# Fitting an antibody to the loops of a DNA ligase

How does an antibody grip a surface that mixes greasy side chains, exposed backbone and positively charged arginines? Covering nonpolar atoms releases water, but any polar group buried alongside them needs a new partner. That is the problem posed by this site on an NAD-dependent DNA ligase from Actinomycetes, where several loops meet neighboring helices. Every structure and outcome here is computed, and none has been measured.

Target sequence: MTEPGGSHSKADAVTEAGEGGGALPLAGMSVVVTGAMSGPLEALTRNEMNELIERAGGKSSSSVSARTSLLVAGEKAGSKRAKAEALGVRIITSEEFATLVGDVR

Starting antibody Fv: VH: QVQLQQSGAELARPGASVKLSCKATGYTFTRGVIQWVKQRPGQGMEWIGAIIPYDGETRYTQKFKGKATLTADKSSSTAFMQLRSLASEDSAVYYCARGLTLSWNSPIDYWGQGTTLTVSS VL: QAVVTQESALTTSPGETVTLTCRSSTGAVTEDNYVNWVQEKPDHLFTGLIGGTDDRVPGVPARFSGSLIGDKAALTITGAQTEDEAIYFCALQFGPTWVFGGGTKLTVL

Predicted starting complex, target first:
Amino acid sequence: MTEPGGSHSKADAVTEAGEGGGALPLAGMSVVVTGAMSGPLEALTRNEMNELIERAGGKSSSSVSARTSLLVAGEKAGSKRAKAEALGVRIITSEEFATLVGDVR
Amino acid sequence: QVQLQQSGAELARPGASVKLSCKATGYTFTRGVIQWVKQRPGQGMEWIGAIIPYDGETRYTQKFKGKATLTADKSSSTAFMQLRSLASEDSAVYYCARGLTLSWNSPIDYWGQGTTLTVSS
Amino acid sequence: QAVVTQESALTTSPGETVTLTCRSSTGAVTEDNYVNWVQEKPDHLFTGLIGGTDDRVPGVPARFSGSLIGDKAALTITGAQTEDEAIYFCALQFGPTWVFGGGTKLTVL
Repeated sequence: MTEPGGSHSKADAVTEAGEGGGALPLAGMSVVVTGAMSGPLEALTRNEMNELIERAGGKSSSSVSARTSLLVAGEKAGSKRAKAEALGVRIITSEEFATLVGDVR
Repeated sequence: QVQLQQSGAELARPGASVKLSCKATGYTFTRGVIQWVKQRPGQGMEWIGAIIPYDGETRYTQKFKGKATLTADKSSSTAFMQLRSLASEDSAVYYCARGLTLSWNSPIDYWGQGTTLTVSS
Repeated sequence: QAVVTQESALTTSPGETVTLTCRSSTGAVTEDNYVNWVQEKPDHLFTGLIGGTDDRVPGVPARFSGSLIGDKAALTITGAQTEDEAIYFCALQFGPTWVFGGGTKLTVL
């Protein structure tokens, strides 16, 4: 099993509560991408988006659950957006996500 | 040594407003969520709402929409809750607590010491 | 709004295993409720224990575990210690909102 880009164990990322500065932007977070990306991330394939999530310290996933930290919803986001809304999962745009992962790109 | 240091006790009259503060130290303020909770004796605990200091996004329980306003100042690593139109039922201890990640549904780990608000005529 | 119910009080002894439960008026507690457990010790000292049903907050002793049992959420303390005497709250997420249980006072004698 290999992880794209920067890597860390899931346990280390999730269990490092209270640490200041230096942590990767998505440490401890499960992230799902849906719909068509726009803005700075428009050119990325789904696979490249998932690799970006992993490099940023997060865990990519293809399905939304109550444990999902973020849904990155592009255009034409469908049932995943609805499920995120029902579960109270945080939803951000592709542009907001680009800002959040900043330098990792 | 994460700490959430809350402002001191408040005494207010009906109809007034107060602004409670929650200063965060020991972690990157913009990497978490600040939750706010009300505890009244014999009434248990009520979730008021939360703010994500990174971008100022807020979420409220319906009961507290219009009653509470949550803000955050990134430069001072301080979250605030303003309560308006105070009434006796607003007398309670108010807590801030940290959600571990930049999401609404994350583990809550560290709590402030609470701020006691007394509303009396 | 949903009502979340916990035992009002439980008593255990050092070394024993005790299970606290948390139920919802709307039906079975599931993973969709993102269960949190929080400990309150004297002088309003609150500490998070568990998030997402069973994910232990870093630094919380391994004797604390979370689970779903039947239609309820559960906090199990395996090998209770005298310092575990506290009030324990569960909180359940229902869409965008959270609802706390009334708390269980655990006495360790």

Residues are numbered sequentially along each chain, not by an antibody convention. At the start, the heavy-chain loop CDR-H3 lies against target M29, the A66 to S69 stretch and R90. CDR-H2 also meets target R90, while the light chain gathers around target R67 and L87. Each variant is made from the best design so far, the parent, and compared with it.

## 1. Heavy-chain T101V

Q: What happens when heavy-chain T101V replaces a hydroxyl with a methyl in CDR-H3?

A: Predicted binding is stronger, and this variant becomes the parent. Threonine rests against target M29, while valine, nearly the same shape, touches both G28 and M29. A fully nonpolar side chain probably suits this greasy patch better. Elsewhere, heavy-chain N105 gains contact with target V89, and heavy-chain R31 loses its hydrogen bond to the target L24 backbone.

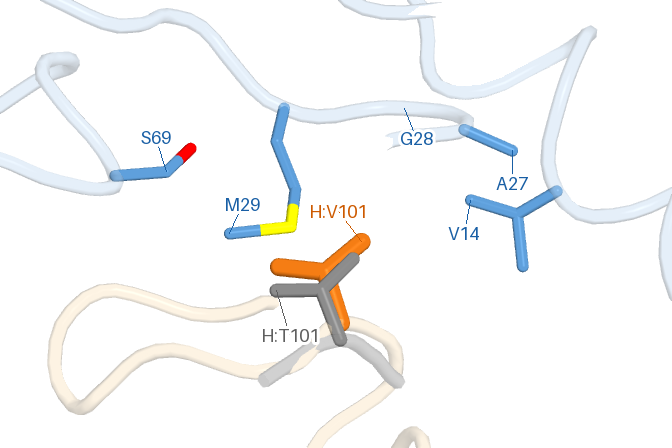
Heavy-chain T101V near target G28 and M29, with the old side chain gray, the new one orange and target residues blue. In every panel, a dashed line is a polar contact in that particular model; the discussion ignores those that don't recur across predictions.

## 2. Heavy-chain R31L + L102P + S103A

Q: How does heavy-chain R31L + L102P + S103A, spanning CDR-H1 and CDR-H3, fare?

A: It is expected to be a stronger binder, and all three mutations carry forward. The leucine at 31 still touches target P25 but gives up arginine's hydrogen bond to the A23 backbone. Proline at 102 loses target L100 while keeping M29 and the backbone hydrogen bond to R90. Alanine at 103 stays against target S69 without serine's hydrogen bond.

The pose shifts, and heavy-chain N105 leaves target V89. Proline may stiffen the loop, and nonpolar side chains may be cheaper to bury, but no single mutation can take the credit.

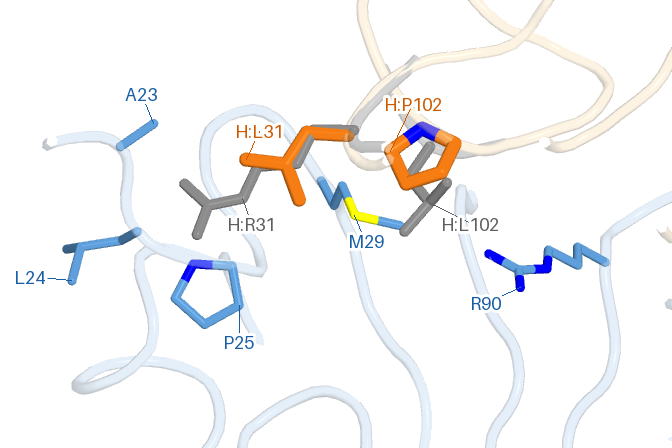
Heavy-chain R31L and L102P near target A23, P25, M29 and R90, with the old binder overlaid on the new pose.

## 3. Heavy-chain Y54N + R59G, light-chain E31R

Q: What follows from heavy-chain Y54N + R59G in CDR-H2, with light-chain E31R in CDR-L1?

A: Predicted binding is far weaker, so the parent stays. Asparagine only grazes target L100, which tyrosine covered, and glycine loses arginine's packing and hydrogen bond at target G88. Light-chain E31R turns a salt bridge with target R67 into a meeting of positive charges. As the pose shifts, light-chain G52 and Q93 lose their hydrogen bonds to target R67 and L87. Any of the three mutations could contribute.

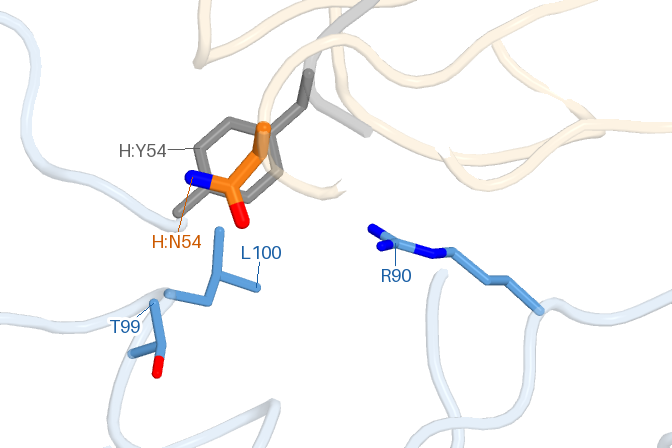
Heavy-chain Y54N near target R90, T99 and L100.

## 4. Heavy-chain G26M + W104D, light-chain D55Q

Q: What about heavy-chain G26M + W104D together with light-chain D55Q?

A: This is expected to be a much weaker binder, with no reliable placement on the target. In the parent, heavy-chain W104 lies against target R90, light-chain D55 pairs with target R67, and heavy-chain G26 has no lasting contact. Removing an aromatic face from one arginine and a countercharge from the other plausibly hurts.

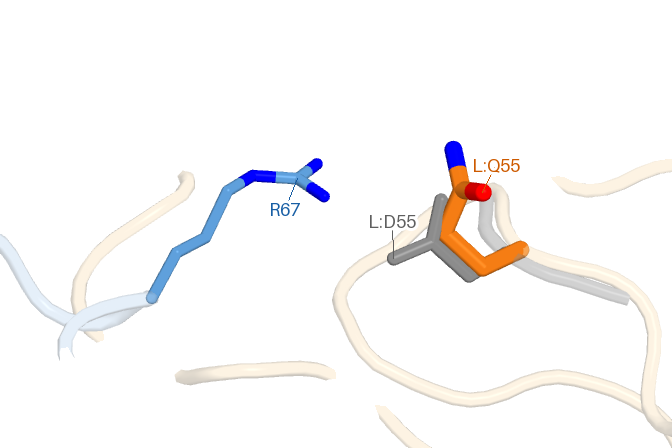
Light-chain D55Q near target R67, overlaid on the parent's pose.

## 5. Heavy-chain L100M

Q: What does heavy-chain L100M, a swap of one nonpolar CDR-H3 residue for another, do?

A: It is predicted to diminish binding and is dropped. Neither the parent's leucine nor the methionine holds a steady contact with the target, although the pose shifts. The contacts do not explain this loss.

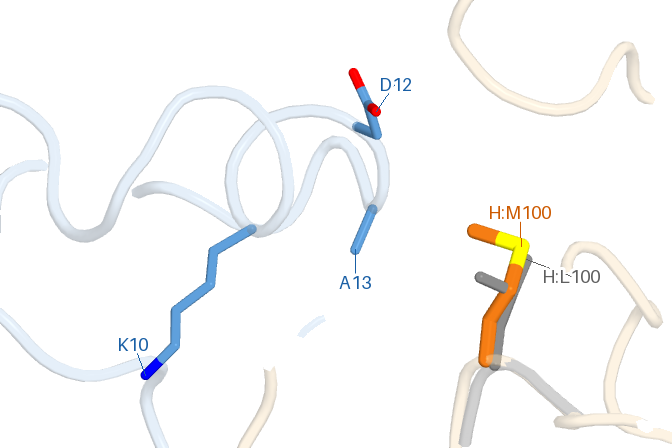
Heavy-chain L100M with target K10, D12 and A13.

## 6. Heavy-chain R98E + P102W, light-chain G52E

Q: Where do heavy-chain R98E + P102W and light-chain G52E lead?

A: Predicted binding is much weaker, and the antibody adopts a different pose. Tryptophan at 102 leaves target M29 for R90 and I92, with backbone hydrogen bonds to S69 and R90. Light-chain E52 touches target A66 but lacks glycine's backbone hydrogen bond to R67. Heavy-chain position 98, at the base of CDR-H3, has no steady contact with either charge. New contacts need not make up for the arrangement they displace.

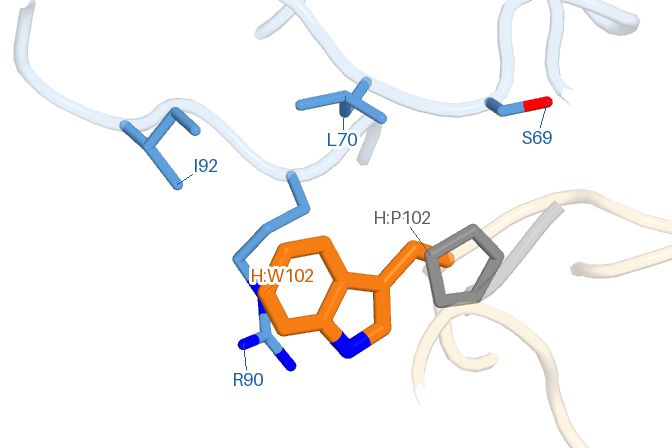
Heavy-chain P102W near target S69, L70, R90 and I92, with the old binder overlaid on the new pose.

## 7. Heavy-chain I52L + Y54E + N105S

Q: How does the parent respond to heavy-chain I52L + Y54E + N105S?

A: The variant is expected to be a far weaker binder, and its position is uncertain. In the parent, heavy-chain I52 leans on target R90, heavy-chain Y54 covers target L100, and heavy-chain N105 hydrogen-bonds to the target backbone at A66 and T68. Glutamate is a poor partner for leucine, and serine may be too short to reach that backbone, though neither idea is tested alone.

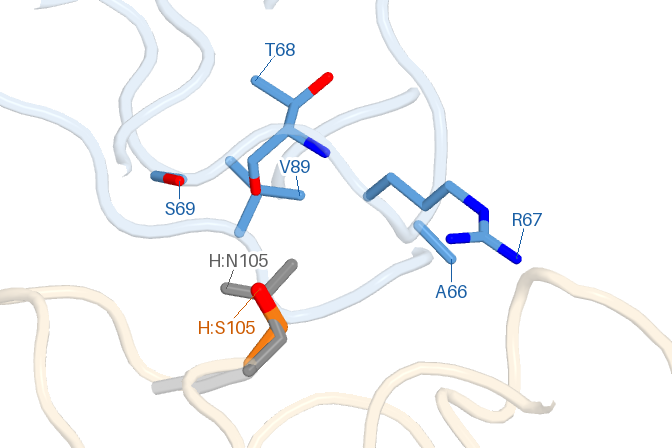
Heavy-chain N105S near target A66 through S69 and V89, overlaid on the parent's pose.

## 8. Light-chain G52L

Q: What happens when light-chain G52L adds a side chain in CDR-L2?

A: Predicted binding weakens sharply. The backbone hydrogen bond from this position to target R67 survives, but the pose shifts. Heavy-chain N105 loses its bond to target A66, and light-chain Q93 loses its bond to target L87, although light-chain Y34 gains one to the L87 backbone. Glycine probably allows a close approach or a backbone shape that larger residues cannot, which also fits variant 6.

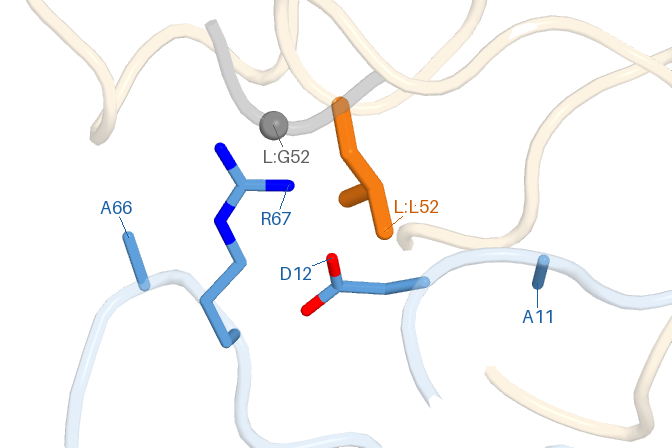
Light-chain G52L with target A11, D12, A66 and R67.

## 9. Heavy-chain D55P + L100Y, light-chain Q93H

Q: What comes of heavy-chain D55P + L100Y with light-chain Q93H in CDR-L3?

A: The combination is predicted to diminish binding. Proline cannot keep aspartate's salt bridge and hardly reaches target R90. Histidine loses glutamine's hydrogen bond to the target L87 backbone, and tyrosine at 100 finds no steady contact. In the shifted pose, heavy-chain Y54 slides from target L100 to T99, while heavy-chain R59 and light-chain G52 lose their hydrogen bonds to target G88 and R67. The disturbance extends beyond the mutated residues.

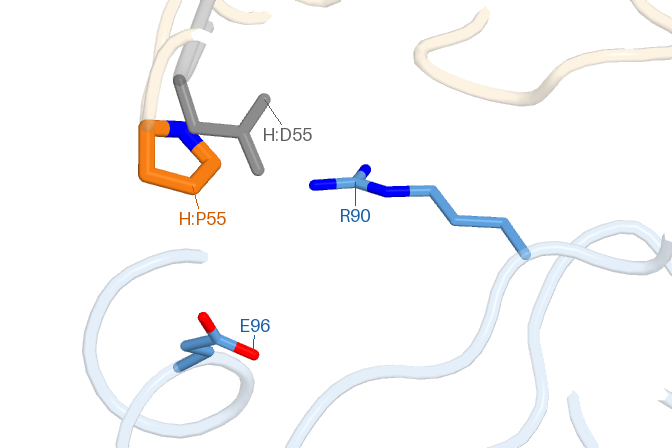
Heavy-chain D55P near target R90 and E96.

## 10. Heavy-chain V101I + P102L + N105D

Q: What is the effect of heavy-chain V101I + P102L + N105D, all in CDR-H3?

A: Predicted binding is far weaker, and no dependable pose emerges. Isoleucine adds bulk where valine meets target G28 and M29, and leucine restores the starting residue beside M29. Aspartate lacks the amide NH₂ that lets asparagine donate hydrogen bonds to backbone carbonyls, here at target A66 and T68. That makes N105D a reasonable suspect, though it is not isolated.

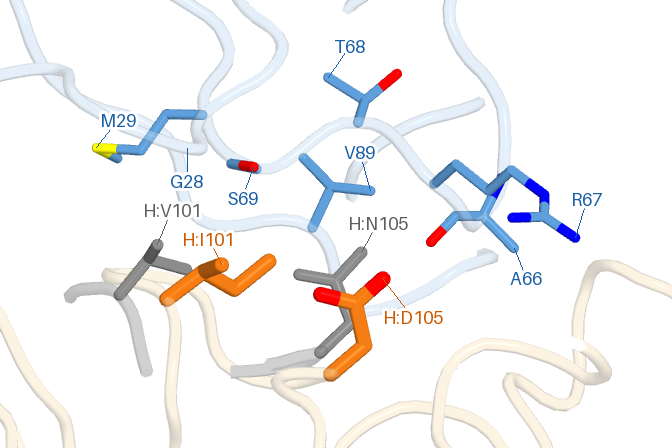
Heavy-chain V101I and N105D near target G28, M29 and A66 through S69, overlaid on the parent's pose.

## 11. Heavy-chain N105W, light-chain D54V + P58A

Q: How does heavy-chain N105W fare alongside light-chain D54V + P58A?

A: Much weaker binding is predicted, with no convincing placement of the antibody. Tryptophan puts a large ring where asparagine meets the target backbone, and valine removes the charge that light-chain D54 offers target R67. Light-chain P58 has no steady contact in the parent. Crowding and a lost salt bridge could both matter.

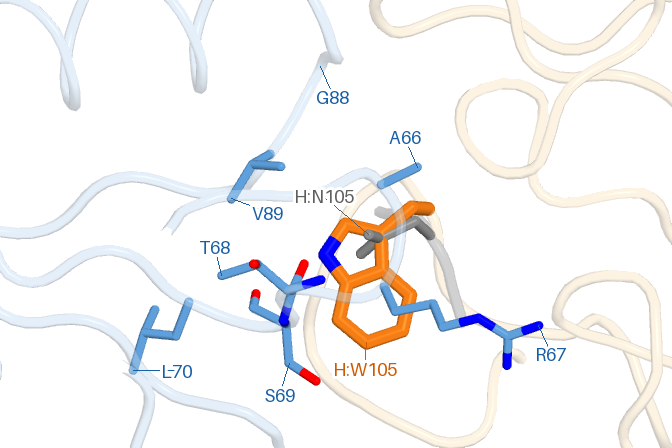
Heavy-chain N105W near target A66 through L70, G88 and V89, overlaid on the parent's pose.

## 12. Light-chain D54L

Q: What does light-chain D54L in CDR-L2 do on its own?

A: It is predicted to diminish binding greatly. The salt bridge to target R67 disappears, and leucine makes no steady contact in its place. The pose shifts, costing heavy-chain N105 its bond to target A66 and light-chain Q93 its bond to target L87. Although other acidic residues also meet R67 in the parent, they apparently cannot cover for this one.

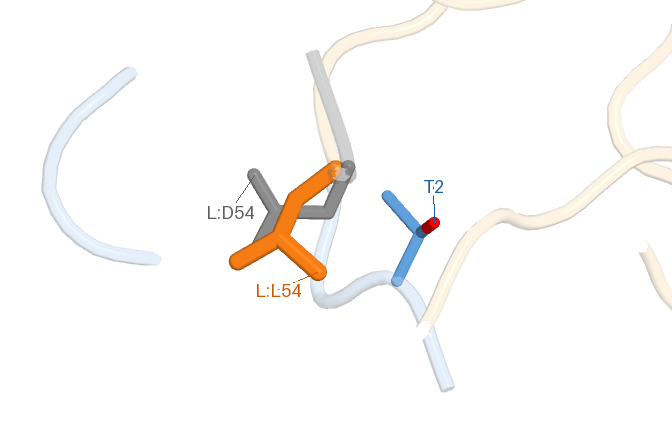
Light-chain D54L with target T2, with the old binder overlaid on the new pose.

## 13. Heavy-chain L100N

Q: What happens when heavy-chain L100N makes this CDR-H3 position polar?

A: Predicted binding is about the same, and the parent is retained. The pose shifts, but asparagine, like leucine, has no lasting target contact. Since methionine fares worse here, greasiness alone does not seem to govern this position.

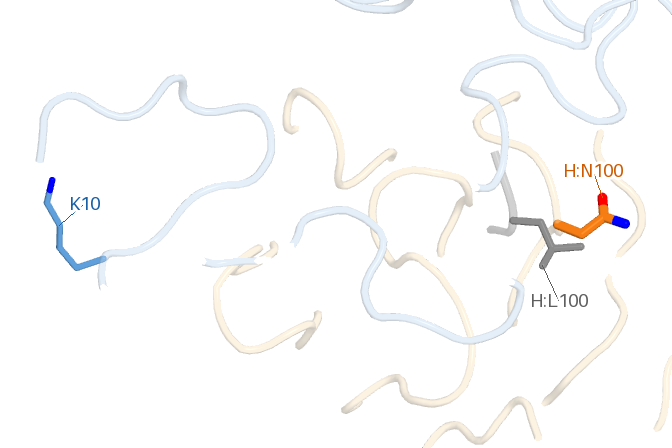
Heavy-chain L100N with target K10.

## 14. Heavy-chain Y27L + R98N, light-chain T53K

Q: What results from heavy-chain Y27L + R98N with light-chain T53K?

A: The variant is expected to be a much weaker binder, and its pose is unresolved. Neither heavy-chain residue steadily touches the target in the parent, and light-chain T53 only brushes target R67, so lost contacts explain little. Lysine may repel that arginine, or the heavy-chain mutations may remove support for the loops.

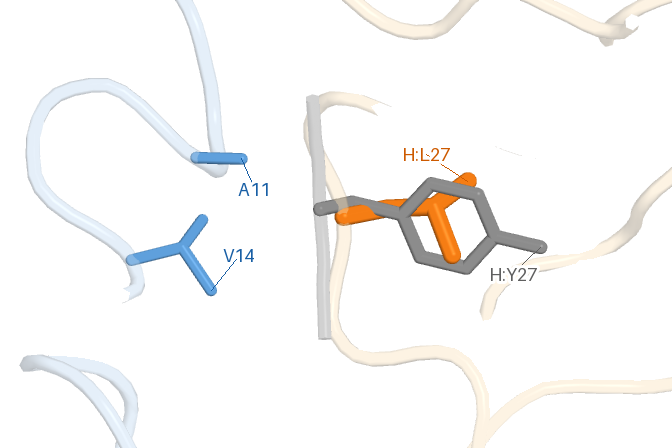
Heavy-chain Y27L with target A11 and V14, overlaid on the parent's pose.

## 15. Heavy-chain R59N + N105I, light-chain G52W

Q: How do heavy-chain R59N + N105I and light-chain G52W play out?

A: Predicted binding falls steeply, and the antibody cannot be placed with confidence. All three original residues make hydrogen bonds in the parent: heavy-chain R59 to target G88, heavy-chain N105 to target A66 and T68, and light-chain G52 to target R67. Asparagine has less reach than arginine, isoleucine's side chain cannot hydrogen-bond, and tryptophan adds bulk where leucine already fares badly.

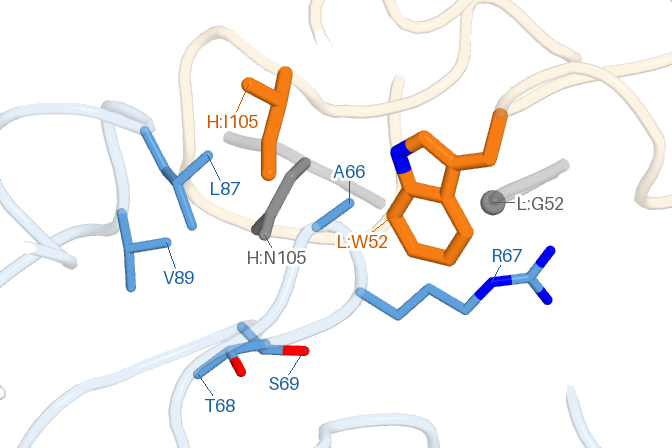
Heavy-chain N105I and light-chain G52W near target A66 through S69, L87 and V89.

## 16. Heavy-chain V33G + L100V, light-chain W98I

Q: What happens when heavy-chain V33G + L100V and light-chain W98I shrink side chains in CDR-H1, CDR-H3 and CDR-L3?

A: Together they are predicted to boost binding, and all three are kept. None of these positions has a steady target contact before or after. The pose shifts, and heavy-chain N105 trades its hydrogen bond to the target T68 backbone for one to L87, while regaining contact with V89. Light-chain Q93 loses its own bond to target L87. Smaller side chains may let the loops settle differently, but their separate roles are unknown.

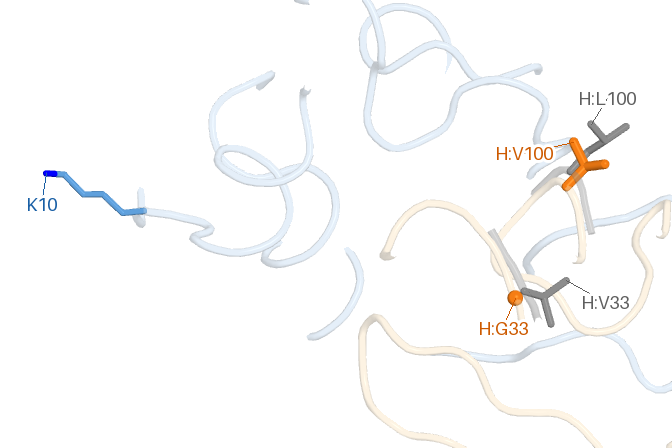
Heavy-chain L100V and V33G with target K10.

## The resulting design

Variant 16 is the best overall. It carries heavy-chain R31L + V33G + L100V + T101V + L102P + S103A and light-chain W98I. Its modelled interface is confident, and its predicted binding is far stronger than that of the starting antibody.

Final sequence: VH: QVQLQQSGAELARPGASVKLSCKATGYTFTLGGIQWVKQRPGQGMEWIGAIIPYDGETRYTQKFKGKATLTADKSSSTAFMQLRSLASEDSAVYYCARGVVPAWNSPIDYWGQGTTLTVSS VL: QAVVTQESALTTSPGETVTLTCRSSTGAVTEDNYVNWVQEKPDHLFTGLIGGTDDRVPGVPARFSGSLIGDKAALTITGAQTEDEAIYFCALQFGPTIVFGGGTKLTVL

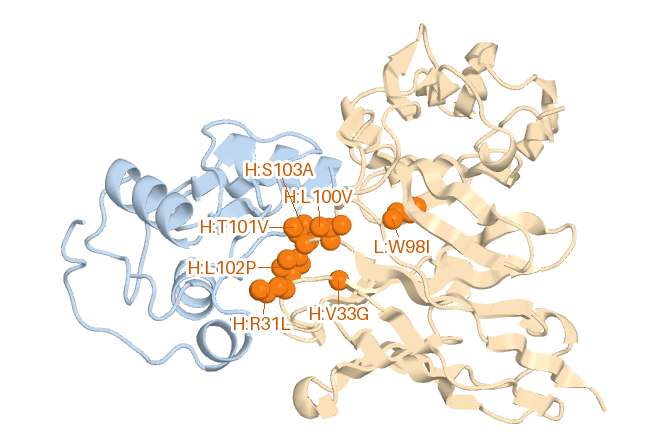
The final complex, with the target pale blue, the binder pale orange and side chains that differ from the start as orange spheres.

## What this target wants

The predictions favor acidic partners for the target's arginines. Target R67 pairs with light-chain E31, D54 and D55, with Y34 alongside and glycine at 52 supplying a backbone hydrogen bond. Target R90 pairs with heavy-chain D55 and lies against heavy-chain I52 and W104.

On the nonpolar patches, they favor heavy-chain V101 and P102 at target M29, heavy-chain L31 at target A23 and P25, and heavy-chain Y54 at target L100, with a small heavy-chain A103 beside target S69. Exposed target backbone calls for hydrogen-bond donors: heavy-chain N105 at A66 and L87, and heavy-chain R59 at G88.

The evidence from single mutations is clearest for valine at heavy-chain 101, glycine at light-chain 52 and aspartate at light-chain 54. The predictions argue against bulk at light-chain 52, lost negative charge beside target R67, and methionine at heavy-chain 100. Replacing heavy-chain N105 or adding positive charge near target R67 also looks risky, though both appear only in combination with other mutations.